The binder covered a surface of 5-hydroxyisourate hydrolase where leucine and tyrosine side chains from several strands and a loop lie beside a short helical segment, with charged residues at the rim. All structures and outcomes described here were computed, and no statement about binding rests on experiment.

Target sequence: MSAARSPITTHVLDVAEGRPAAGVAVRLERAMGGGFAPLASGVTDADGRCSTLLAPDHALEAGVYRISFDVGAYQTGFYPSVSIDFRVEATDEHYHVPLLLSPYGYSTYRGS

Starting binder, a 94-residue minibinder: NRFFDRLIRIFEFLARLFEEAADETDDPEQRALLQQLRAMARQMAELAREGARNGGKIPESLVRLIKRFRKLYRANFPAFAAAFDAVFDEVLAQ

Folding the sequences together gives this model.
């Protein structure tokens, strides 16, 4: 069977070119004490995925998380970075938070 | 033709995106809408391949299908609109 993945994953997709966005730096933070504390970081692979942010057996805690993308290093233009806040409530679920990236617009949603 | 090659990549990418989204969806009405969007993306890829063989402007049939596709995702999946509209505004300006 395939190895277990990080309980929080992402996928960066370059909509303008119709391909994954490789080499995008990703940071994961958790809301703690009135701010956000660093939790993990990674870089998207050739498929635009960053599946190794947290250890597969990492015990999620309920709370607010922030995932951030250094999109300015990937594309020159309007967005230097993108940050997305999301809630983890069920700690036994997987949370997939993709970024659909275009030069003057982006979208996110909860995937699988 | 680099323009049509890019369009084909975009449409095939969108078809895969909607296939994955449909596989993730438990609501049968939403799944059917995502499957419709996937089918439209595949049809747009085919029309783009025909346009590439012509070497001319985007076929009128492709323009009409893009407009229907945009209406559908804006109405039913507005979360996608910011990224998709940015691309299709550019494509339709050609």
């Amino acid at each position: 069977m395939s190895a277990a993945r990080s309980p929080i994953t992402t996928h960066v997709l370059d909509v303008a070119e119709g391909r994954p966005a490789a080499g995008v730096a990703v940071r994961l933070e958790r809301a703690m004490g009135g701010g956000f504390a660093p939790l993990a970081s990674g870089v998207t692979d050739a498929d635009g995925r960053c599946s190794t942010l947290l250890a597969p057996d990492h015990a999620l805690e309920a709370g607010v998380y922030r995932i951030s993308f250094d999109v300015g290093a990937y594309q020159t233009g309007f967005y230097p970075s993108v940050s997305i806040d999301f809630r983890v409530e069920a700690t036994d679920e997987h949370y997939h938070v993709p970024l659909l990236l275009s030069p003057y617009g982006y979208s996110t949603y909860r995937g699988s | 033709n680099r323009f049509f090659d890019r369009l084909i990549r975009i449409f095939e990418f969108l078809a895969r995106l909607f296939e994955e989204a449909a596989d993730e969806t438990d609501d049968p009405e939403q799944r059917a809408l995502l499957q419709q969007l996937r089918a439209m993306a595949r049809q747009m890829a085919e029309l783009a391949r025909e346009g590439a063989r012509n070497g001319g402007k985007i076929p009128e049939s492709l323009v009409r299908l893009i407009k229907r596709f945009r209406k559908l995702y804006r109405a039913n999946f507005p979360a996608f609109a910011a990224a998709f509209d940015a691309v299709f505004d550019e494509v339709l300006a050609q």

From binder helix 1, Arg6 and Arg9 formed salt bridges with target Glu17, while Phe13 lay against target Leu13, Val15 and Gly18. Helix 4 covered target Val15 and Leu100 and hydrogen-bonded through its backbone to target Ser102 and Ser107. Replacements were made in the best binder so far, the working design, and judged against it.

The first design changed phenylalanine 13 to tyrosine and scored below the start. The new residue hydrogen-bonded to the backbone of target Arg19 and reached Pro20, but left Val15. The added bond may not have repaid the cost of burying a hydroxyl.

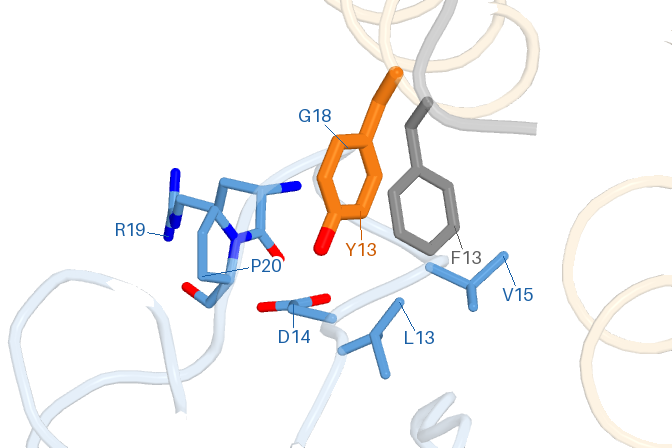
Phenylalanine 13 to tyrosine, with the old side chain gray, the new one orange, and target residues including Val15 and Arg19 blue. Only one of the repeated predictions is pictured each time, with dashes for its possible hydrogen bonds; the text counts only contacts that most of the models share.

Changing glutamate 24 to threonine made no appreciable difference. Either side chain only grazed target Ser112.

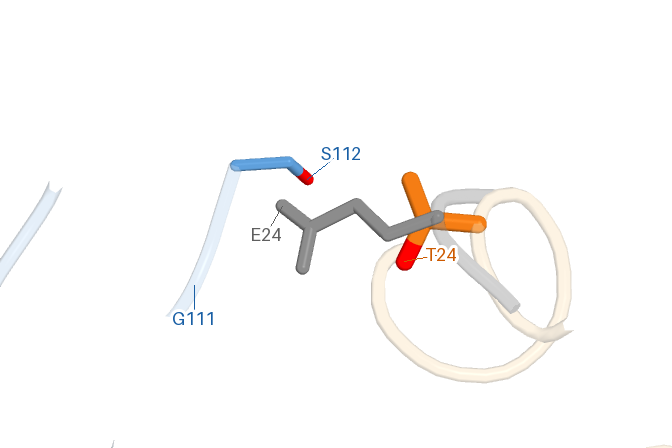
Glutamate 24 to threonine beside target Gly111 and Ser112.

Together, phenylalanine 13 to isoleucine and phenylalanine 84 to histidine were expected to hurt greatly. Binder His84 hydrogen-bonded to target Ser102 and Ser107, but binder Ala79 lost its bond to that same Ser107, and binder Ile10 and Phe80 lost nonpolar contacts. A polar ring may suit target Val15 and Leu100 poorly, though neither replacement was tested alone.

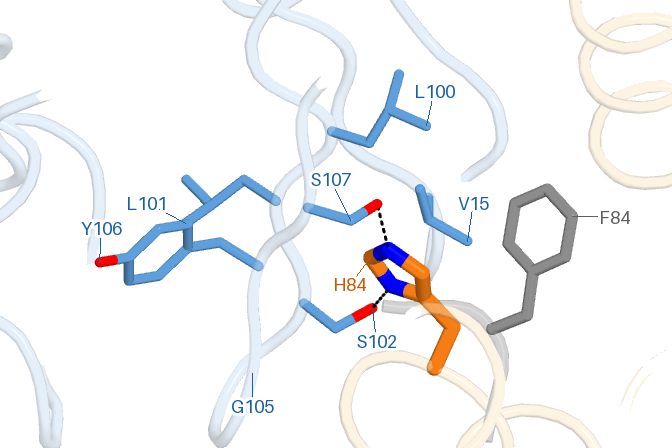
Phenylalanine 84 to histidine among target Val15, Leu100, Ser102 and Ser107.

Leucine 17 to phenylalanine scored above the start and gave the new working design. The leucine had scarcely reached target Leu13 and Tyr109, whereas the ring rested against both and against Leu100, probably filling a hydrophobic gap.

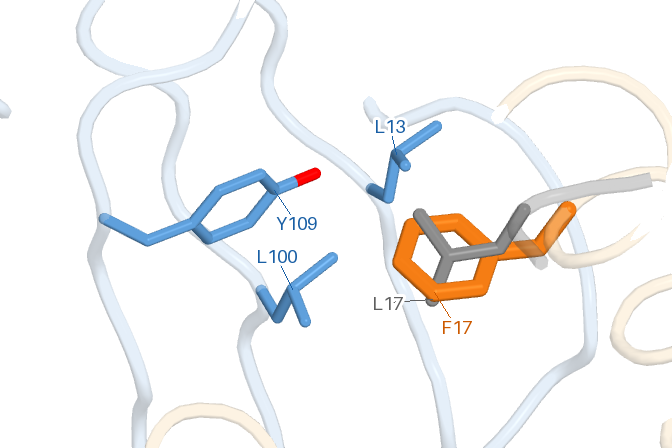
Leucine 17 to phenylalanine with target Leu13, Leu100 and Tyr109.

A design combining arginine 9 to lysine with alanine 79 to serine scored below the working design. Serine kept the backbone bond to target Ser107, but lysine lost the salt bridge and hydrogen bond to target Glu17. This suggested that arginine's reach and branched hydrogen-bonding group mattered beyond its charge.

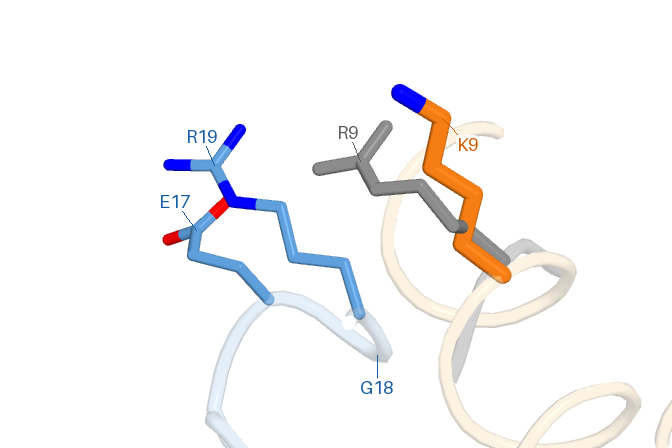
Arginine 9 to lysine near target Glu17, Gly18 and Arg19.

Arginine 38 to alanine, in helix 2, was neutral. Neither residue made lasting contact with the target.

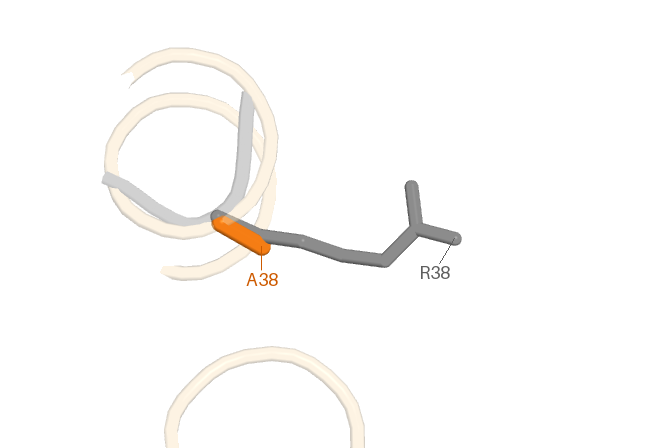
Arginine 38 to alanine, with no target residue near enough to draw.

Alanine 82 to tyrosine with alanine 83 to proline scored far below the working design. The tyrosine remained peripheral, while binder residues 80 and 83 lost their backbone bonds to target Ser107. Proline lacks an amide hydrogen and may have distorted this closely fitted part of helix 4.

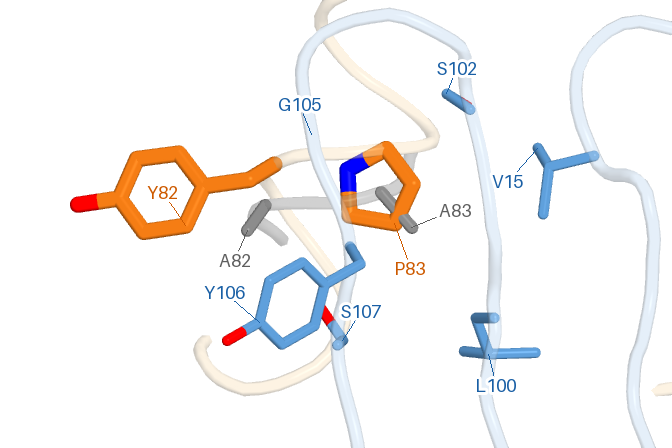
Alanine 82 to tyrosine and alanine 83 to proline beside target Leu100, Tyr106 and Ser107.

Arginine 6 to tryptophan plus phenylalanine 13 to glutamine was expected to hurt severely. The binder could not be placed reliably, so its new contacts were unknown. The pair removed both a charge partner for target Glu17 and a nonpolar cover for target Leu13.

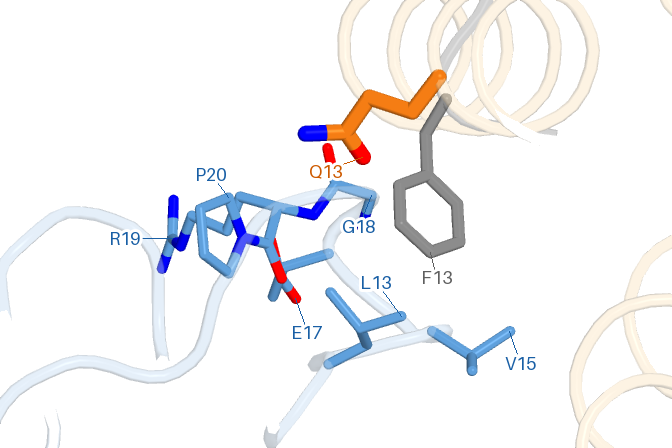
Phenylalanine 13 to glutamine, overlaid on the earlier pose near target Leu13, Val15 and Gly18.

With phenylalanine 80 to glutamate and alanine 86 to methionine, the binder scored far below the working design. No dependable binding geometry emerged. Putting a charge where a ring had met target Tyr109 was a plausible but unisolated cause.

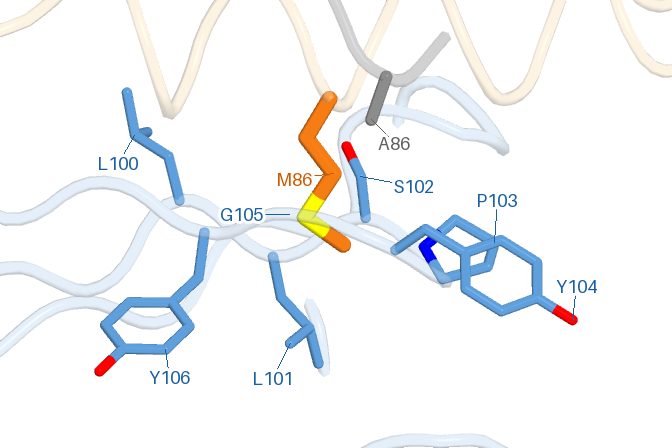
Alanine 86 to methionine, superimposed on the earlier pose near target Ser102, Tyr104 and Gly105.

Phenylalanine 13 to leucine with isoleucine 58 to valine scored about level and was not kept. The leucine traded target Val15 for Arg19, and binder loop residue 58 stayed off the interface. A new salt bridge from binder Arg16 to target Asp47 may have offset the one lost between binder Arg6 and target Glu17.

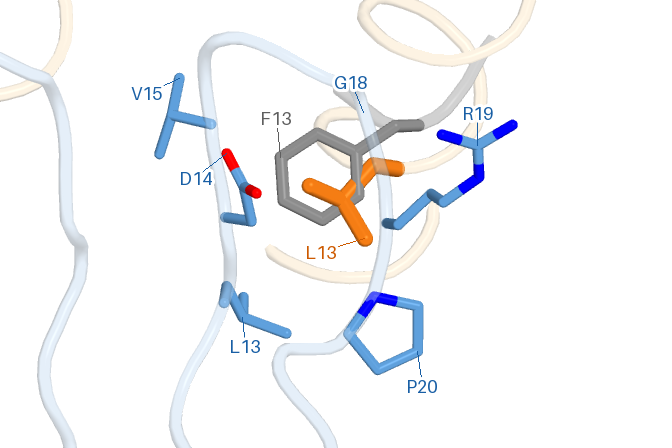
Phenylalanine 13 to leucine among target Leu13, Val15, Gly18 and Arg19.

Pairing alanine 79 to valine with alanine 86 to glutamine changed little. Valine preserved the backbone bond to target Ser107. Glutamine added hydrogen bonds to the backbone of target Tyr104 and Gly105, perhaps merely replacing bonds to water.

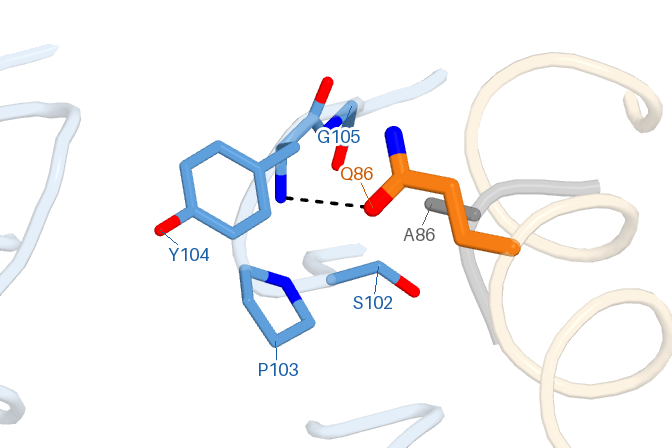
Alanine 86 to glutamine beside target Tyr104 and Gly105.

Phenylalanine 17 to threonine and glutamate 24 to aspartate were together expected to hurt substantially. Aspartate hydrogen-bonded to target Ser112, but threonine held none of the ring's contacts with target Leu13, Leu100 and Tyr109. Vacating that hydrophobic patch was the likelier cause.

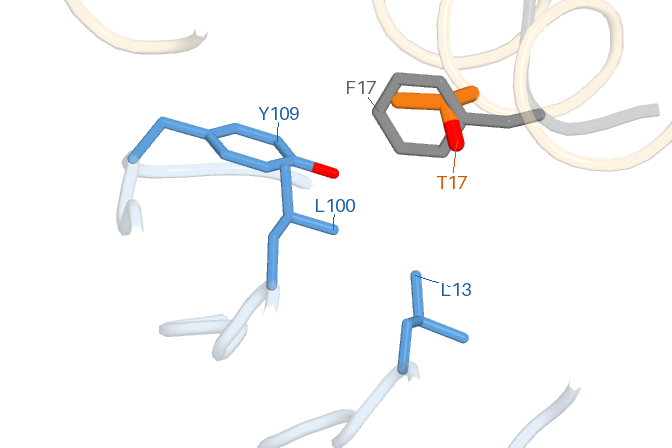
Phenylalanine 17 to threonine with target Leu13, Leu100 and Tyr109.

The design carrying arginine 9 to tyrosine and alanine 86 to phenylalanine scored far below the working design. Its placement was uncertain, so contacts could not explain the result. It gave up a positive charge beside target Glu17 and added bulk near target Tyr104.

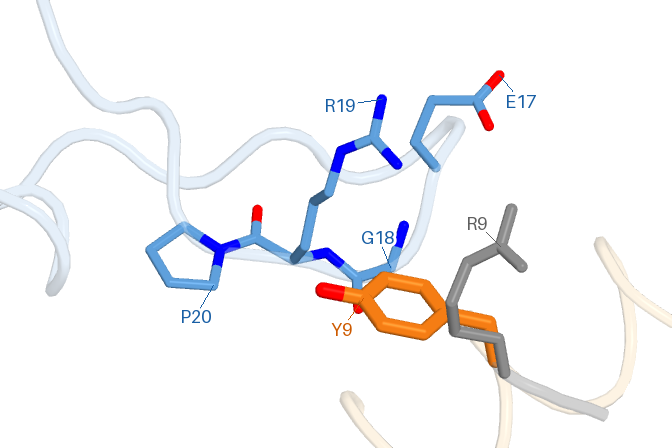
Arginine 9 to tyrosine, laid over the earlier pose near target Glu17 and Arg19.

Glutamate 24 to histidine with alanine 83 to arginine was expected to hurt badly, and yielded no trustworthy arrangement of the complex. Binder Ala83 had nestled against target Leu100 and Tyr106, where there was probably no room for arginine.

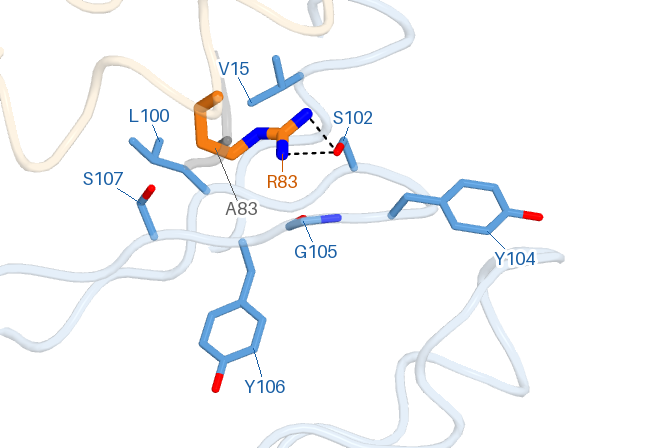
Alanine 83 to arginine near target Leu100, Ser102, Tyr106 and Ser107.

Valine 63 to lysine left the prediction essentially unchanged. This helix 3 position did not engage the target with either side chain.

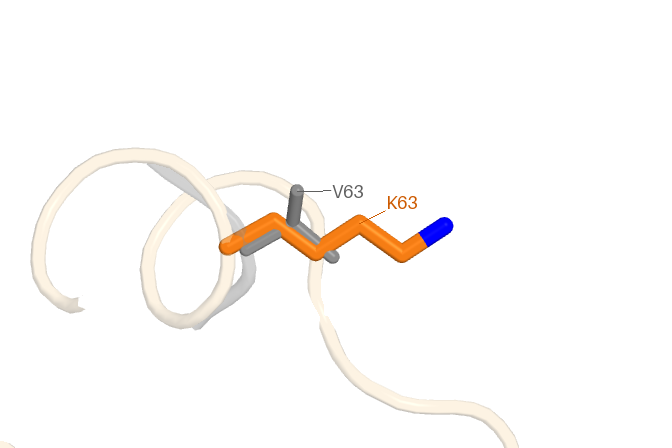
Valine 63 to lysine, with no target residue within drawing range.

Phenylalanine 13 to leucine, now with alanine 82 to proline, was expected to help, and both entered the working design. The leucine again met target Leu13, Gly18 and Arg19, and binder Arg16 paired with target Asp47 as binder Arg6 lost its salt bridge. Proline, like alanine, only brushed target Gly105 to Ser107. Because the earlier design with this leucine was neutral, proline may have contributed, possibly by stiffening the backbone, though its contacts showed no reason.

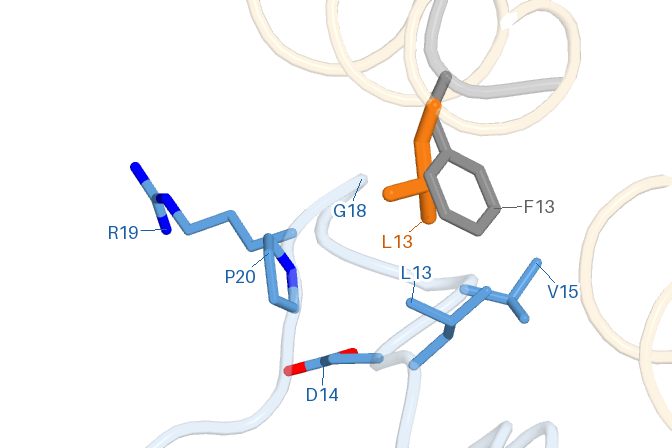
Phenylalanine 13 to leucine beside target Leu13, Gly18 and Arg19.

Phenylalanine 17 to asparagine scored below the new working design. Asparagine still touched target Leu13 and Leu100 and hydrogen-bonded to Tyr109, and nearby binder residues gained contacts. These apparently could not substitute for a broad nonpolar ring.

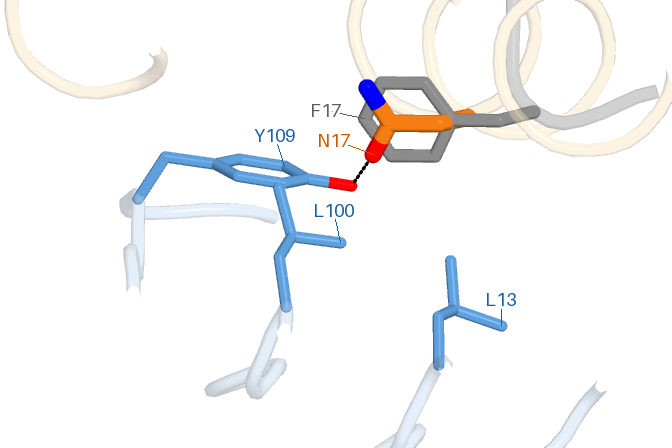
Phenylalanine 17 to asparagine with target Leu13, Leu100 and Tyr109.

Combining valine 63 to lysine with alanine 79 to valine had no clear effect. Binder residue 63 stayed out of contact, and residue 79 kept its bond to target Ser107, as suits an interaction made through the backbone.

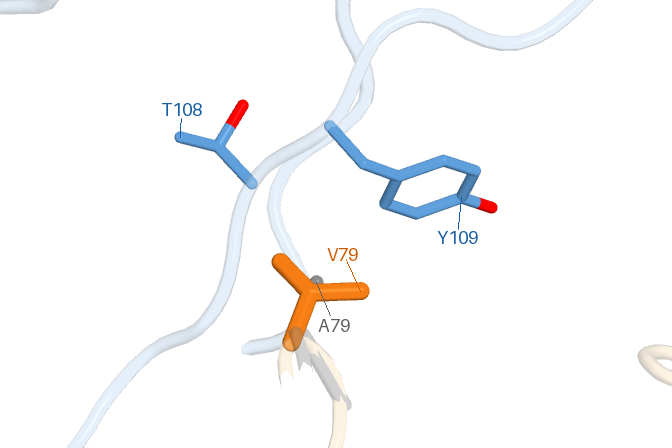
Alanine 79 to valine near target Thr108 and Tyr109.

The best design overall carried phenylalanine 13 to leucine, leucine 17 to phenylalanine and alanine 82 to proline. It scored far above the start, with a confidently predicted interface.

Final sequence: NRFFDRLIRIFELLARFFEEAADETDDPEQRALLQQLRAMARQMAELAREGARNGGKIPESLVRLIKRFRKLYRANFPAFAPAFDAVFDEVLAQ

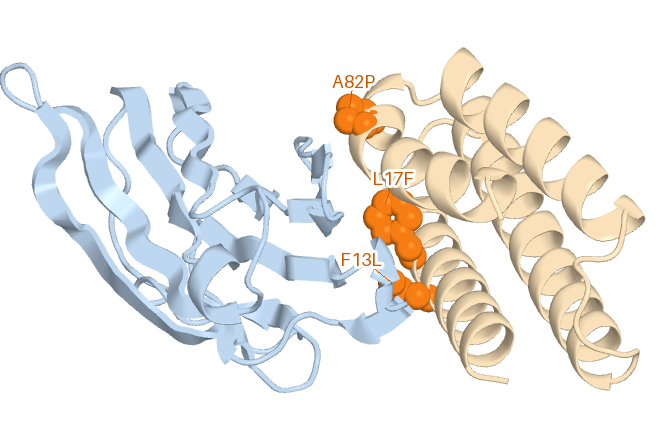
The final complex, with the target pale blue, the binder pale orange and the side chains that differ from the start as orange spheres.

The predictions favored an aromatic ring at binder position 17 over target Leu13, Leu100 and Tyr109, the only gain traced to a single replacement. Elsewhere on helix 1, they favored leucine or phenylalanine at 13 and arginine at 9, facing target Glu17. On helix 4, the best design had proline at 82, phenylalanines at 80 and 84, and a small alanine at 83, whose backbone bonded to target Ser102 and Ser107. Those preferences, like that at 9, rested on paired replacements and were less certain.

The computed results argued against polar side chains at binder positions 13, 17, 80 and 84, and against proline or bulk at 83. Changes away from the interface were neutral, and extra hydrogen bonds did not make up for lost hydrophobic contact.